The target is an AMED_5909 family protein from Actinokineospora.

Target sequence: MKKVKEPRTLAEAHELLSPLCPGQDRPLAERLAFYRRSVQVYERIAEIDRAHHHEALYWVGRERAKAEEIEGRIRQQREVSGRVDSAG

Starting antibody Fv, with VH and VL each numbered sequentially: VH: QVKLVQSGAEVKKPGASVKVSCKASGYTFTSYAHAWVRQAPGQGLEWIGEINLRKGGANYAQKFQGRATMTADTSTSTVYMELSSLRSEDTAVYYCARSDFKFGPMDVWGQGTTVTVSS VL: DIQMTQSPSSLSASVGDRVTITCQASQDVHGDVNWYQQKPGKAPKLLIYYTNRLASGVPSRFSGSGSGTDYTFTISSLQPEDIATYYCQQYGSLPFTFGGGTKVEIK

Co-folded model of the target and the binder:
């Protein structure tokens, strides 16, 4: 079994995270937690896997953008619920 | 108005180099990645690489590693792609595109630059 | 490199027909798929990003779906101005790669 709990290379980070990526139909909170973890993993890889520094930074930015998009969807859902409840 | 304007057509001999420019306007240049994509006559699209000044680097497809060099000049909002050791197979239209790296898509494209490599 | 196998390579359909184009990635791309339209002599134009999100100003007759390795692009009611070549593109892994394209023509 080739599971890597503490990846030290970009390839190992991909091997850890890819099978854990939740589908788009999963709850927003579950998806957000994954992308936040993914950002942390790739941030560390950018620091220690120097041969892949720029590619790791690409992944950091990309996973962060996905987390931010999900945060926005959560806020939008709360605004719709608030509008229905007349809460201000 | 957001736009990308590329330099004019080039005709080159095998073994030469070409440098294509792409001038951005209408947006914060340093907030986006800029990619290069080419298309040989009658063929599909091929990603060459991208440069992201906020992240301090360029990523190239392995096929172009060592032959393609991307640079940028923030004072003129211009990206460049230089391709060396040209071959007839490099005959193509070369596009620059801005990529909202946070979201992945290439949402604004230049008009294309035709590069012809012939003896 | 992830290969994107796009099919069909060409099709002809009548105005008003539903058109479906598929792309299969050689490995899971986690929904990181865009679709572009290219008319002759023009640069590609982004239509769909992140599987199913409509780019700004794109008509709602264009849509996308899929997950994992299998992605679909649909034109619900083909219009004369939709004559073009359509490309899928994955951005789930570097380098980004495109499908081979689908040329759509009107009968």
């Amino acid at each position: 079994m080739k599971k890597v709990k503490e990846p030290r290379t970009l390839a190992e980070a991909h091997e850890l995270l890819s099978p854990l990526c939740p589908g788009q139909d999963r709850p927003l909170a579950e998806r957000l937690a994954f992308y936040r973890r993914s950002v942390q993993v790739y941030e560390r890889i950018a620091e220690i896997d120097r041969a892949h520094h720029h590619e790791a930074l690409y992944w950091v930015g990309r996973e962060r953008a996905k987390a931010e998009e999900i945060e926005g969807r959560i806020r939008q859902q709360r605004e719709v619920s608030g509008r229905v409840d007349s809460a201000g | 108005q957001v736009k990308l304007v590329q330099s004019g057509a080039e005709v080159k001999k095998p073994g030469a180099s070409v440098k294509v420019s792409c001038k951005a306007s209408g947006y914060t240049f340093t907030s986006y990645a800029h990619a290069w994509v080419r298309q040989a006559p009658g063929q599909g699209l091929e990603w060459i690489g991208e440069i992201n000044l906020r992240k301090g680097g360029a990523n190239y497809a392995q096929k172009f590693q060592g032959r393609a060099t991307m640079t940028a000049d923030t004072s003129t909002s211009t990206v460049y792609m230089e391709l060396s050791s040209l071959r007839s197979e490099d005959t193509a239209v070369y596009y620059c595109a801005r990529s909202d790296f946070k979201f992945g898509p290439m949402d604004v494209w230049g008009q294309g630059t035709t590069v012809t490599v012939s003896s | 490199d992830i290969q994107m196998t796009q099919s069909p390579s060409s099709l002809s359909a009548s105005v008003g027909d539903r058109v479906t184009i598929t792309c299969q990635a050689s490995q899971d791309v986690h929904g990181d798929v865009n679709w572009y339209q290219q008319k002759p002599g023009k640069a590609p134009k982004l239509l769909i990003y992140y599987t199913n999100r409509l780019a700004s100003g794109v008509p709602s007759r264009f849509s996308g779906s899929g997950s994992g390795t299998d992605y679909t692009f649909t034109i619900s009611s083909l219009q004369p101005e939709d004559i073009a070549t359509y490309y899928c593109q994955q951005y789930g892994s570097l380098p980004f790669t495109f499908g081979g394209g689908t040329k759509v023509e009107i009968k």

All structures and binding effects here are computed, and none is measured.

Were the binder to take on F to D at VL position 96, the predicted result would be a large loss of binding. In the parent, the best design so far, this CDR-L3 ring rests against target Y58. The variant cannot be placed reliably on the target, plausibly because a small, charged carboxylate is a poor partner for an aromatic surface.

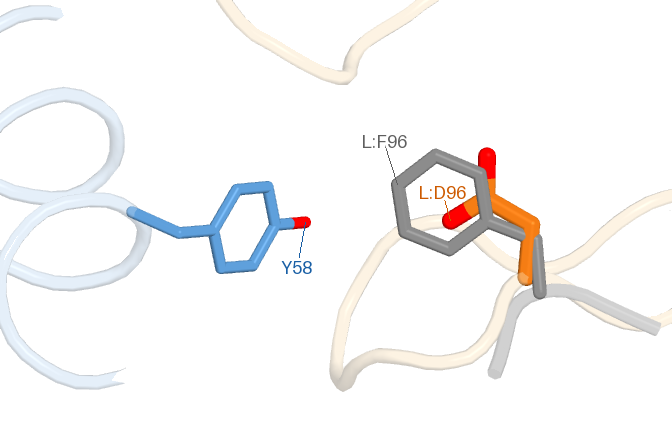
F to D at VL position 96, overlaid on the parent's pose beside target Y58, with the old side chain gray, the new one orange and the target blue. Throughout, dashed lines are the polar contacts of just the one model drawn; only those that persist from model to model count as bonds in the text.

From what the model says, combining F to Y at VH position 101 with G to V at position 31, D to L at position 32 and Y to N at position 50 of VL likely diminishes binding greatly. No dependable pose emerges. The parent's VH F101 and VL G31 only graze the target, but VL D32 forms salt bridges with target R62 and K66, and VL Y50 lies against target Q24 and hydrogen bonds to R31. Losing these two side chains is a plausible cause, though no mutation is isolated.

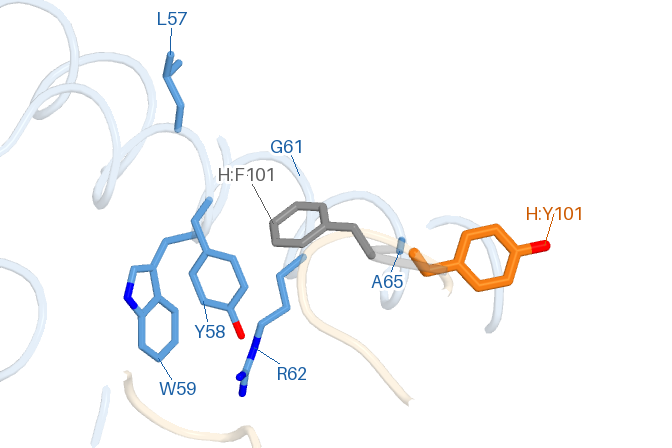
F to Y at VH position 101, overlaid on the parent's pose near target Y58, W59 and R62.

Model output for K to L at VH position 102: severely impaired binding. The CDR-H3 lysine touches target A65 and pairs with the charge of E68. Leucine is branched and cannot make that salt bridge, but with no reliable pose it is unclear whether shape or charge matters.

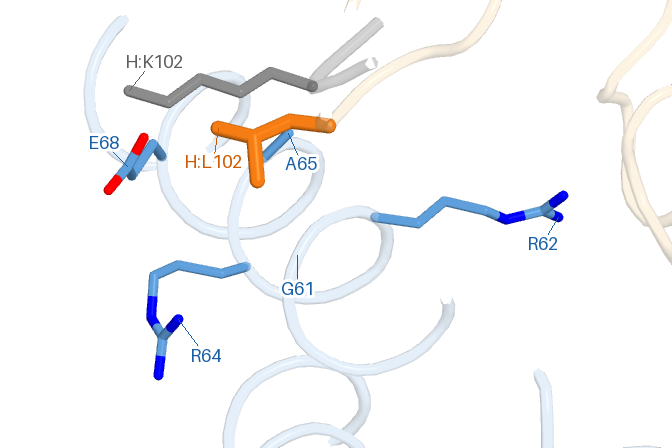
K to L at VH position 102, overlaid on the parent's pose near target R64, A65 and E68.

The binder bearing G to D at VL position 31 is predicted to outperform the parent. Where the CDR-L1 glycine only brushes target Q24, aspartate rests against it and forms a hydrogen bond, a natural pairing of carboxylate and amide. VL T51 loses its own bond to Q24, but the exchange appears worthwhile. This variant becomes the parent.

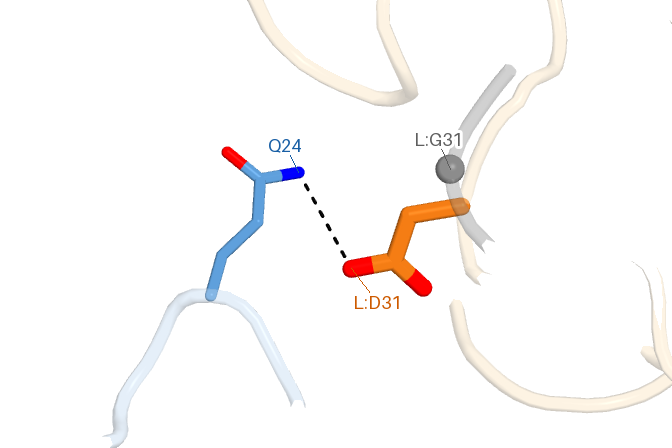
G to D at VL position 31, with target Q24.

Predicted affinity following K to R at VH position 55, together with Y to L at position 50, S to N at position 93 and F to H at position 96 of VL, turns out far lower. VH R55 reaches target G61 but holds a positive charge near R64. VL L50 stays against target Q24 and loses the hydrogen bond to R31. VL N93 gains contact with target W59, and VL H96 adds a hydrogen bond to target Y58, yet these gains evidently do not rescue the combination.

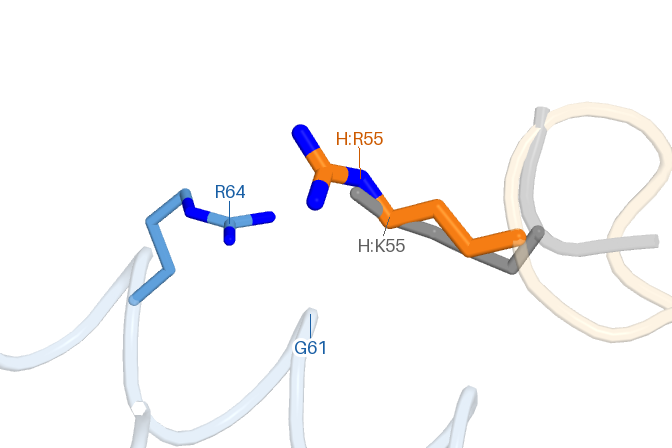
K to R at VH position 55, with target G61 and R64.

Were the binder to take on K to P at VH position 102 and D to G at VL position 31, predicted binding would stay about the same. Proline keeps the lysine's contact with target A65 and adds K66. The return to glycine removes the aspartate's bond to target Q24, while VL T51 recovers its own. VH F101 also settles against target Y58, and VL H30 bonds to the backbone of target S18. Gains and losses may cancel, and a charge at VH position 102 seems dispensable in this setting. The parent is kept.

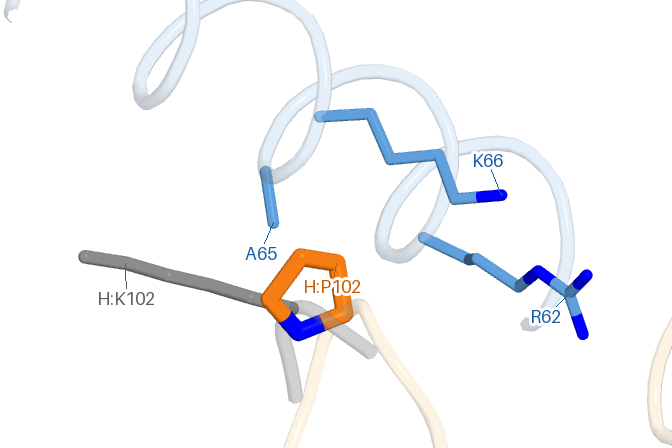
K to P at VH position 102, with target R62, A65 and K66.

According to the model, Y to Q at VL position 50 likely weakens binding sharply. The parent's CDR-L2 tyrosine lies against target Q24, shares a backbone hydrogen bond with it and also bonds to target R31. Glutamine can form hydrogen bonds too, yet the variant finds no convincing pose, suggesting that polarity alone cannot replace the ring.

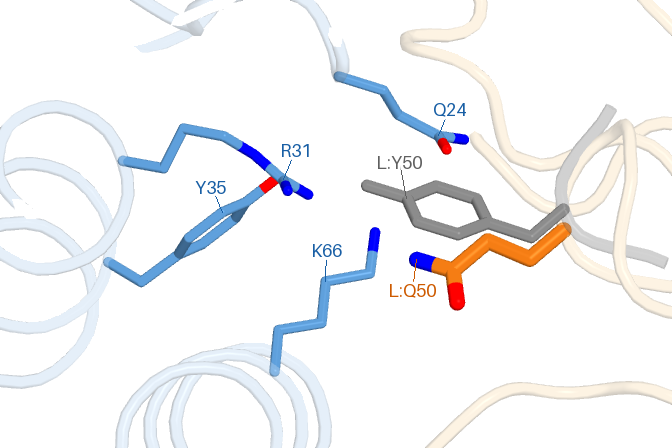
Y to Q at VL position 50, with target Q24, R31, Y35 and K66.

Model output for Y to L at VL position 50, now on its own: greatly impaired binding. The backbone hydrogen bond with target Q24 survives, but the packing against Q24 and the bond to target R31 disappear. Since both glutamine and leucine fall short, the site probably favors tyrosine's combination of a flat ring and a polar tip. This mutation could by itself account for the poor showing of the earlier combination that contains it.

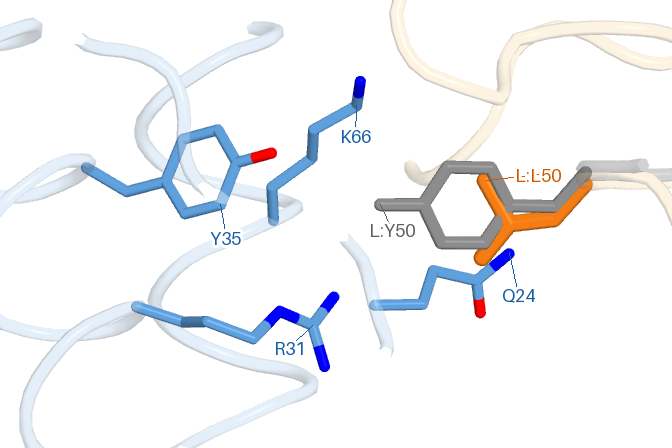
Y to L at VL position 50, with target Q24, R31, Y35 and K66.

The binder bearing N to F at position 52 and R to Y at position 53 of VL is predicted to fall far below the parent. VL N52 hardly reaches target Q24, whereas VL R53 forms a salt bridge with target E69, despite the nearby positive charge of target R73. The variant has no trustworthy pose, and either the lost bridge or the added aromatic bulk could be responsible.

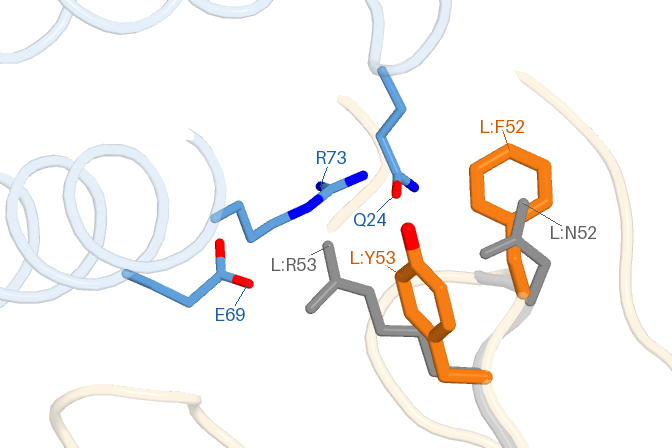
N to F at position 52 and R to Y at position 53 of VL, overlaid on the parent's pose near target Q24, E69 and R73.

Computed affinity following K to Y at VH position 55 and S to A at VL position 93 turns out higher. The CDR-H2 lysine only skims target L57 and G61, while tyrosine settles onto G61, whose lack of a side chain may leave room for a ring on the helix. VL A93, like the serine, scarcely meets target W59. Elsewhere, VH K102 gains contact with target E69, and VL H30 bonds to the backbone of target S18. The two effects cannot be separated, and both mutations pass into the new parent.

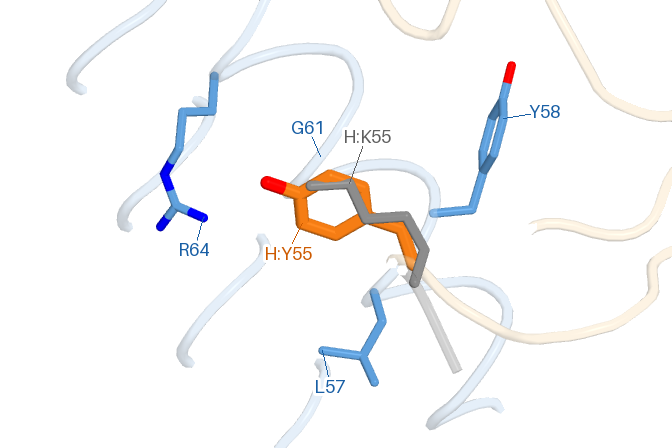
K to Y at VH position 55, with target L57, Y58, G61 and R64.

Were the binder to take on K to R at VH position 102 and Y to W at VL position 91, the expected result would be a loss of binding. Arginine keeps the charge and the contact with target A65, but gives up K66 and E69. Tryptophan retains the backbone hydrogen bond with target R62 and adds packing against it. The lost contacts may outweigh that gain, or the larger side chains may simply fit less well.

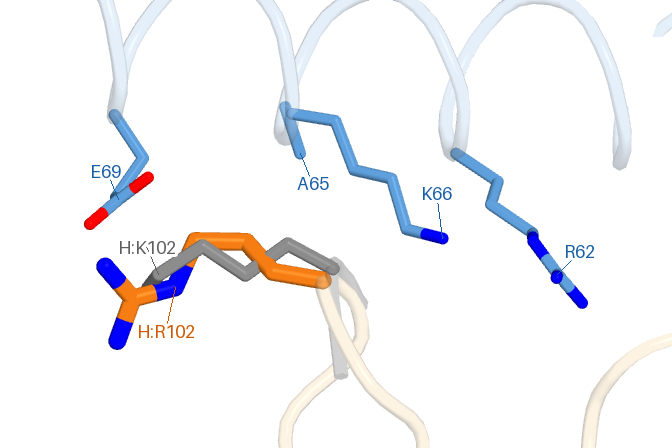
K to R at VH position 102, with target R62, A65, K66 and E69.

From what the model says, combining A to T at position 58 and F to Y at position 103 of VH with Y to S at position 91 and L to F at position 94 of VL likely enhances binding. VH F103 lies against target K66 and E69. Tyrosine, with its added hydroxyl, stays on K66, hydrogen bonds to E69 and also gains a backbone bond with target R62. VL F94 extends the leucine's contacts with target E55 and Y58 to W59, bringing a ring to an aromatic patch.

VL S91 keeps the backbone bond with target R62, and VH position 58 makes no lasting contact before or after. Elsewhere, VH Y55 gains contact with target L57 and a backbone bond with H54, VL Y50 reaches target K66, and VL R53 is no longer close to the like charge of target R31, although VH K102 loses target E69. Credit belongs to the whole set, which is carried into the new parent.

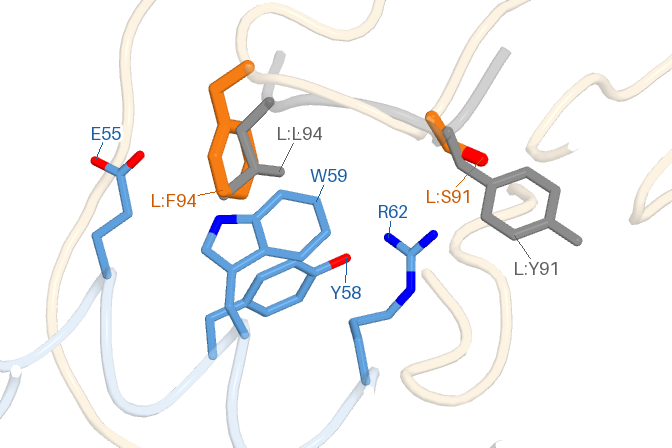
L to F at position 94 and Y to S at position 91 of VL, with target E55, Y58, W59 and R62.

Model output for G to F at VH position 57 with F to P at VL position 94: much weaker binding. VH F57 covers target H54, E55 and Y58, where glycine only grazes H54. Proline, however, gives up nearly all the packing of VL F94 on target E55, Y58 and W59. VH Y55 also leaves target G61, VL F96 leaves target Y58, and VH Y103 loses its backbone bond with target R62. The new contacts apparently cannot make up for this wider disruption.

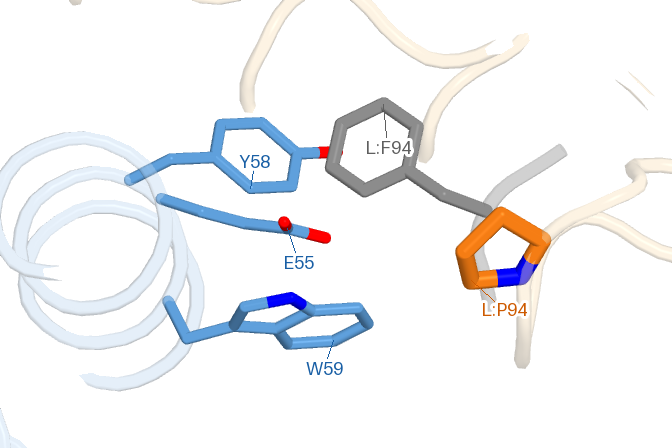
F to P at VL position 94, with target E55, Y58 and W59.

The binder bearing F to Y at VL position 94 is predicted to perform like the parent. Either ring lies against target E55, Y58 and W59, so the hydroxyl seems tolerated without adding anything. The parent keeps phenylalanine.

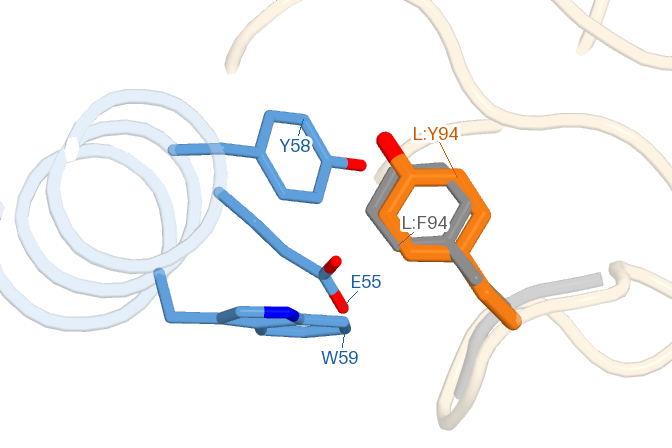
F to Y at VL position 94, with target E55, Y58 and W59.

Modelled affinity following F to L at VH position 101 turns out about unchanged. Leucine maintains the contact with target Y58, suggesting that a nonpolar side chain can serve here without a ring. VL Y50 loses its hydrogen bond to target R31, and VL R53 is no longer near target R73. These changes may offset each other, or that bond may be only part of the tyrosine's value. The mutation is not kept.

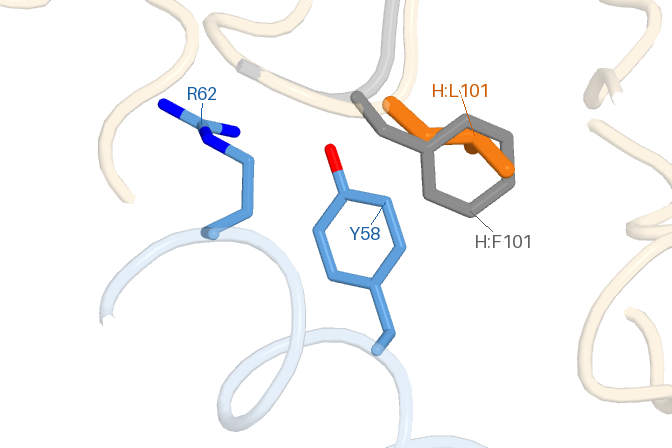
F to L at VH position 101, with target Y58 and R62.

Were the binder to take on F to L at VL position 96, predicted binding would drop steeply. Phenylalanine rests against target Y58 and W59, while leucine hardly reaches Y58. VL F94 also loses target W59, and VH Y55 loses its backbone bond with target H54. New contacts from VH E50 to target Y58 and from VH N59 to the backbone of target E55 do not compensate. The ring's reach and shape appear to matter here, beyond its being nonpolar.

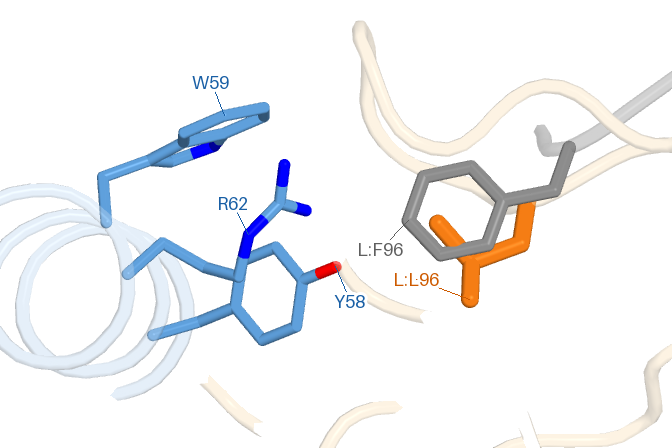
F to L at VL position 96, with target Y58, W59 and R62.

Going by the model, Y to H at VH position 55 likely has little effect on binding. Histidine keeps the backbone bond with target H54 and the contact with L57, but no longer lies against Y58 or G61. The smaller ring seems sufficient, and the parent stays as it is.

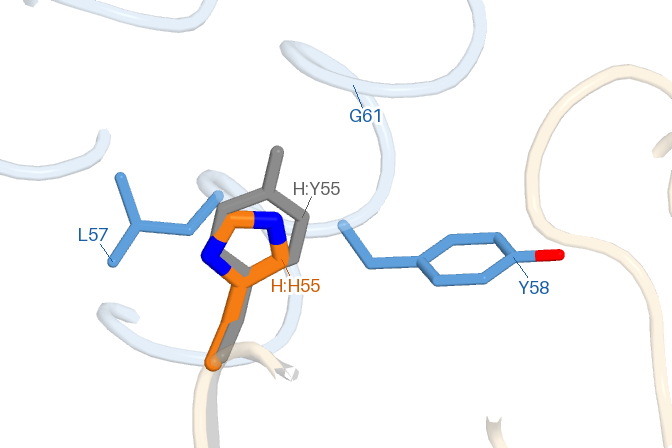
Y to H at VH position 55, with target L57, Y58 and G61.

The best design overall is this last parent, which has a confidently modelled interface and is predicted to bind far better than the start. Its VH carries K to Y at position 55, A to T at position 58 and F to Y at position 103. Its VL carries G to D at position 31, Y to S at position 91, S to A at position 93 and L to F at position 94.

Final sequence: VH: QVKLVQSGAEVKKPGASVKVSCKASGYTFTSYAHAWVRQAPGQGLEWIGEINLRYGGTNYAQKFQGRATMTADTSTSTVYMELSSLRSEDTAVYYCARSDFKYGPMDVWGQGTTVTVSS VL: DIQMTQSPSSLSASVGDRVTITCQASQDVHDDVNWYQQKPGKAPKLLIYYTNRLASGVPSRFSGSGSGTDYTFTISSLQPEDIATYYCQQSGAFPFTFGGGTKVEIK

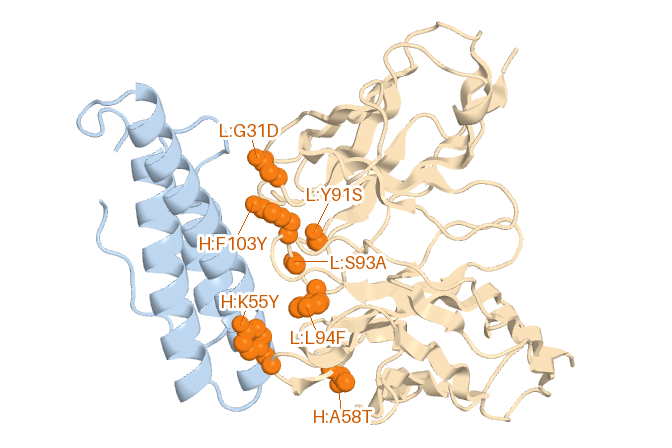
The whole final complex, with the target pale blue, the binder pale orange and the side chains that differ from the start as orange spheres.

The predictions favor a binder that brings aromatic rings to the helical patch around target Y58 and W59: phenylalanine at VL position 96, and phenylalanine or tyrosine at VL position 94. Nearby sites allow some choice, with phenylalanine or leucine at VH position 101 and tyrosine or histidine at VH position 55. Around target Q24 and R31, they favor tyrosine at VL position 50 and aspartate at VL position 31, the only gain traced to a single mutation. VL H30, which is never varied, adds contacts with target S18 and C21.

Along the target's charged stretch, the favored design pairs VL D32 with target R62 and K66, and both VL R53 and VH Y103 with target E69, although these positions are only varied in combinations. VH position 102 keeps lysine against target A65, with proline tolerated in one combination, and a small serine suffices for the backbone bond at VL position 91.

The predictions most clearly disfavor aspartate or leucine at VL position 96, glutamine or leucine at VL position 50, and leucine at VH position 102. Less directly, they argue against proline at VL position 94 and against removing the charges at VL positions 32 and 53. Overall, they favor adding contacts in ways that leave the central aromatic packing intact.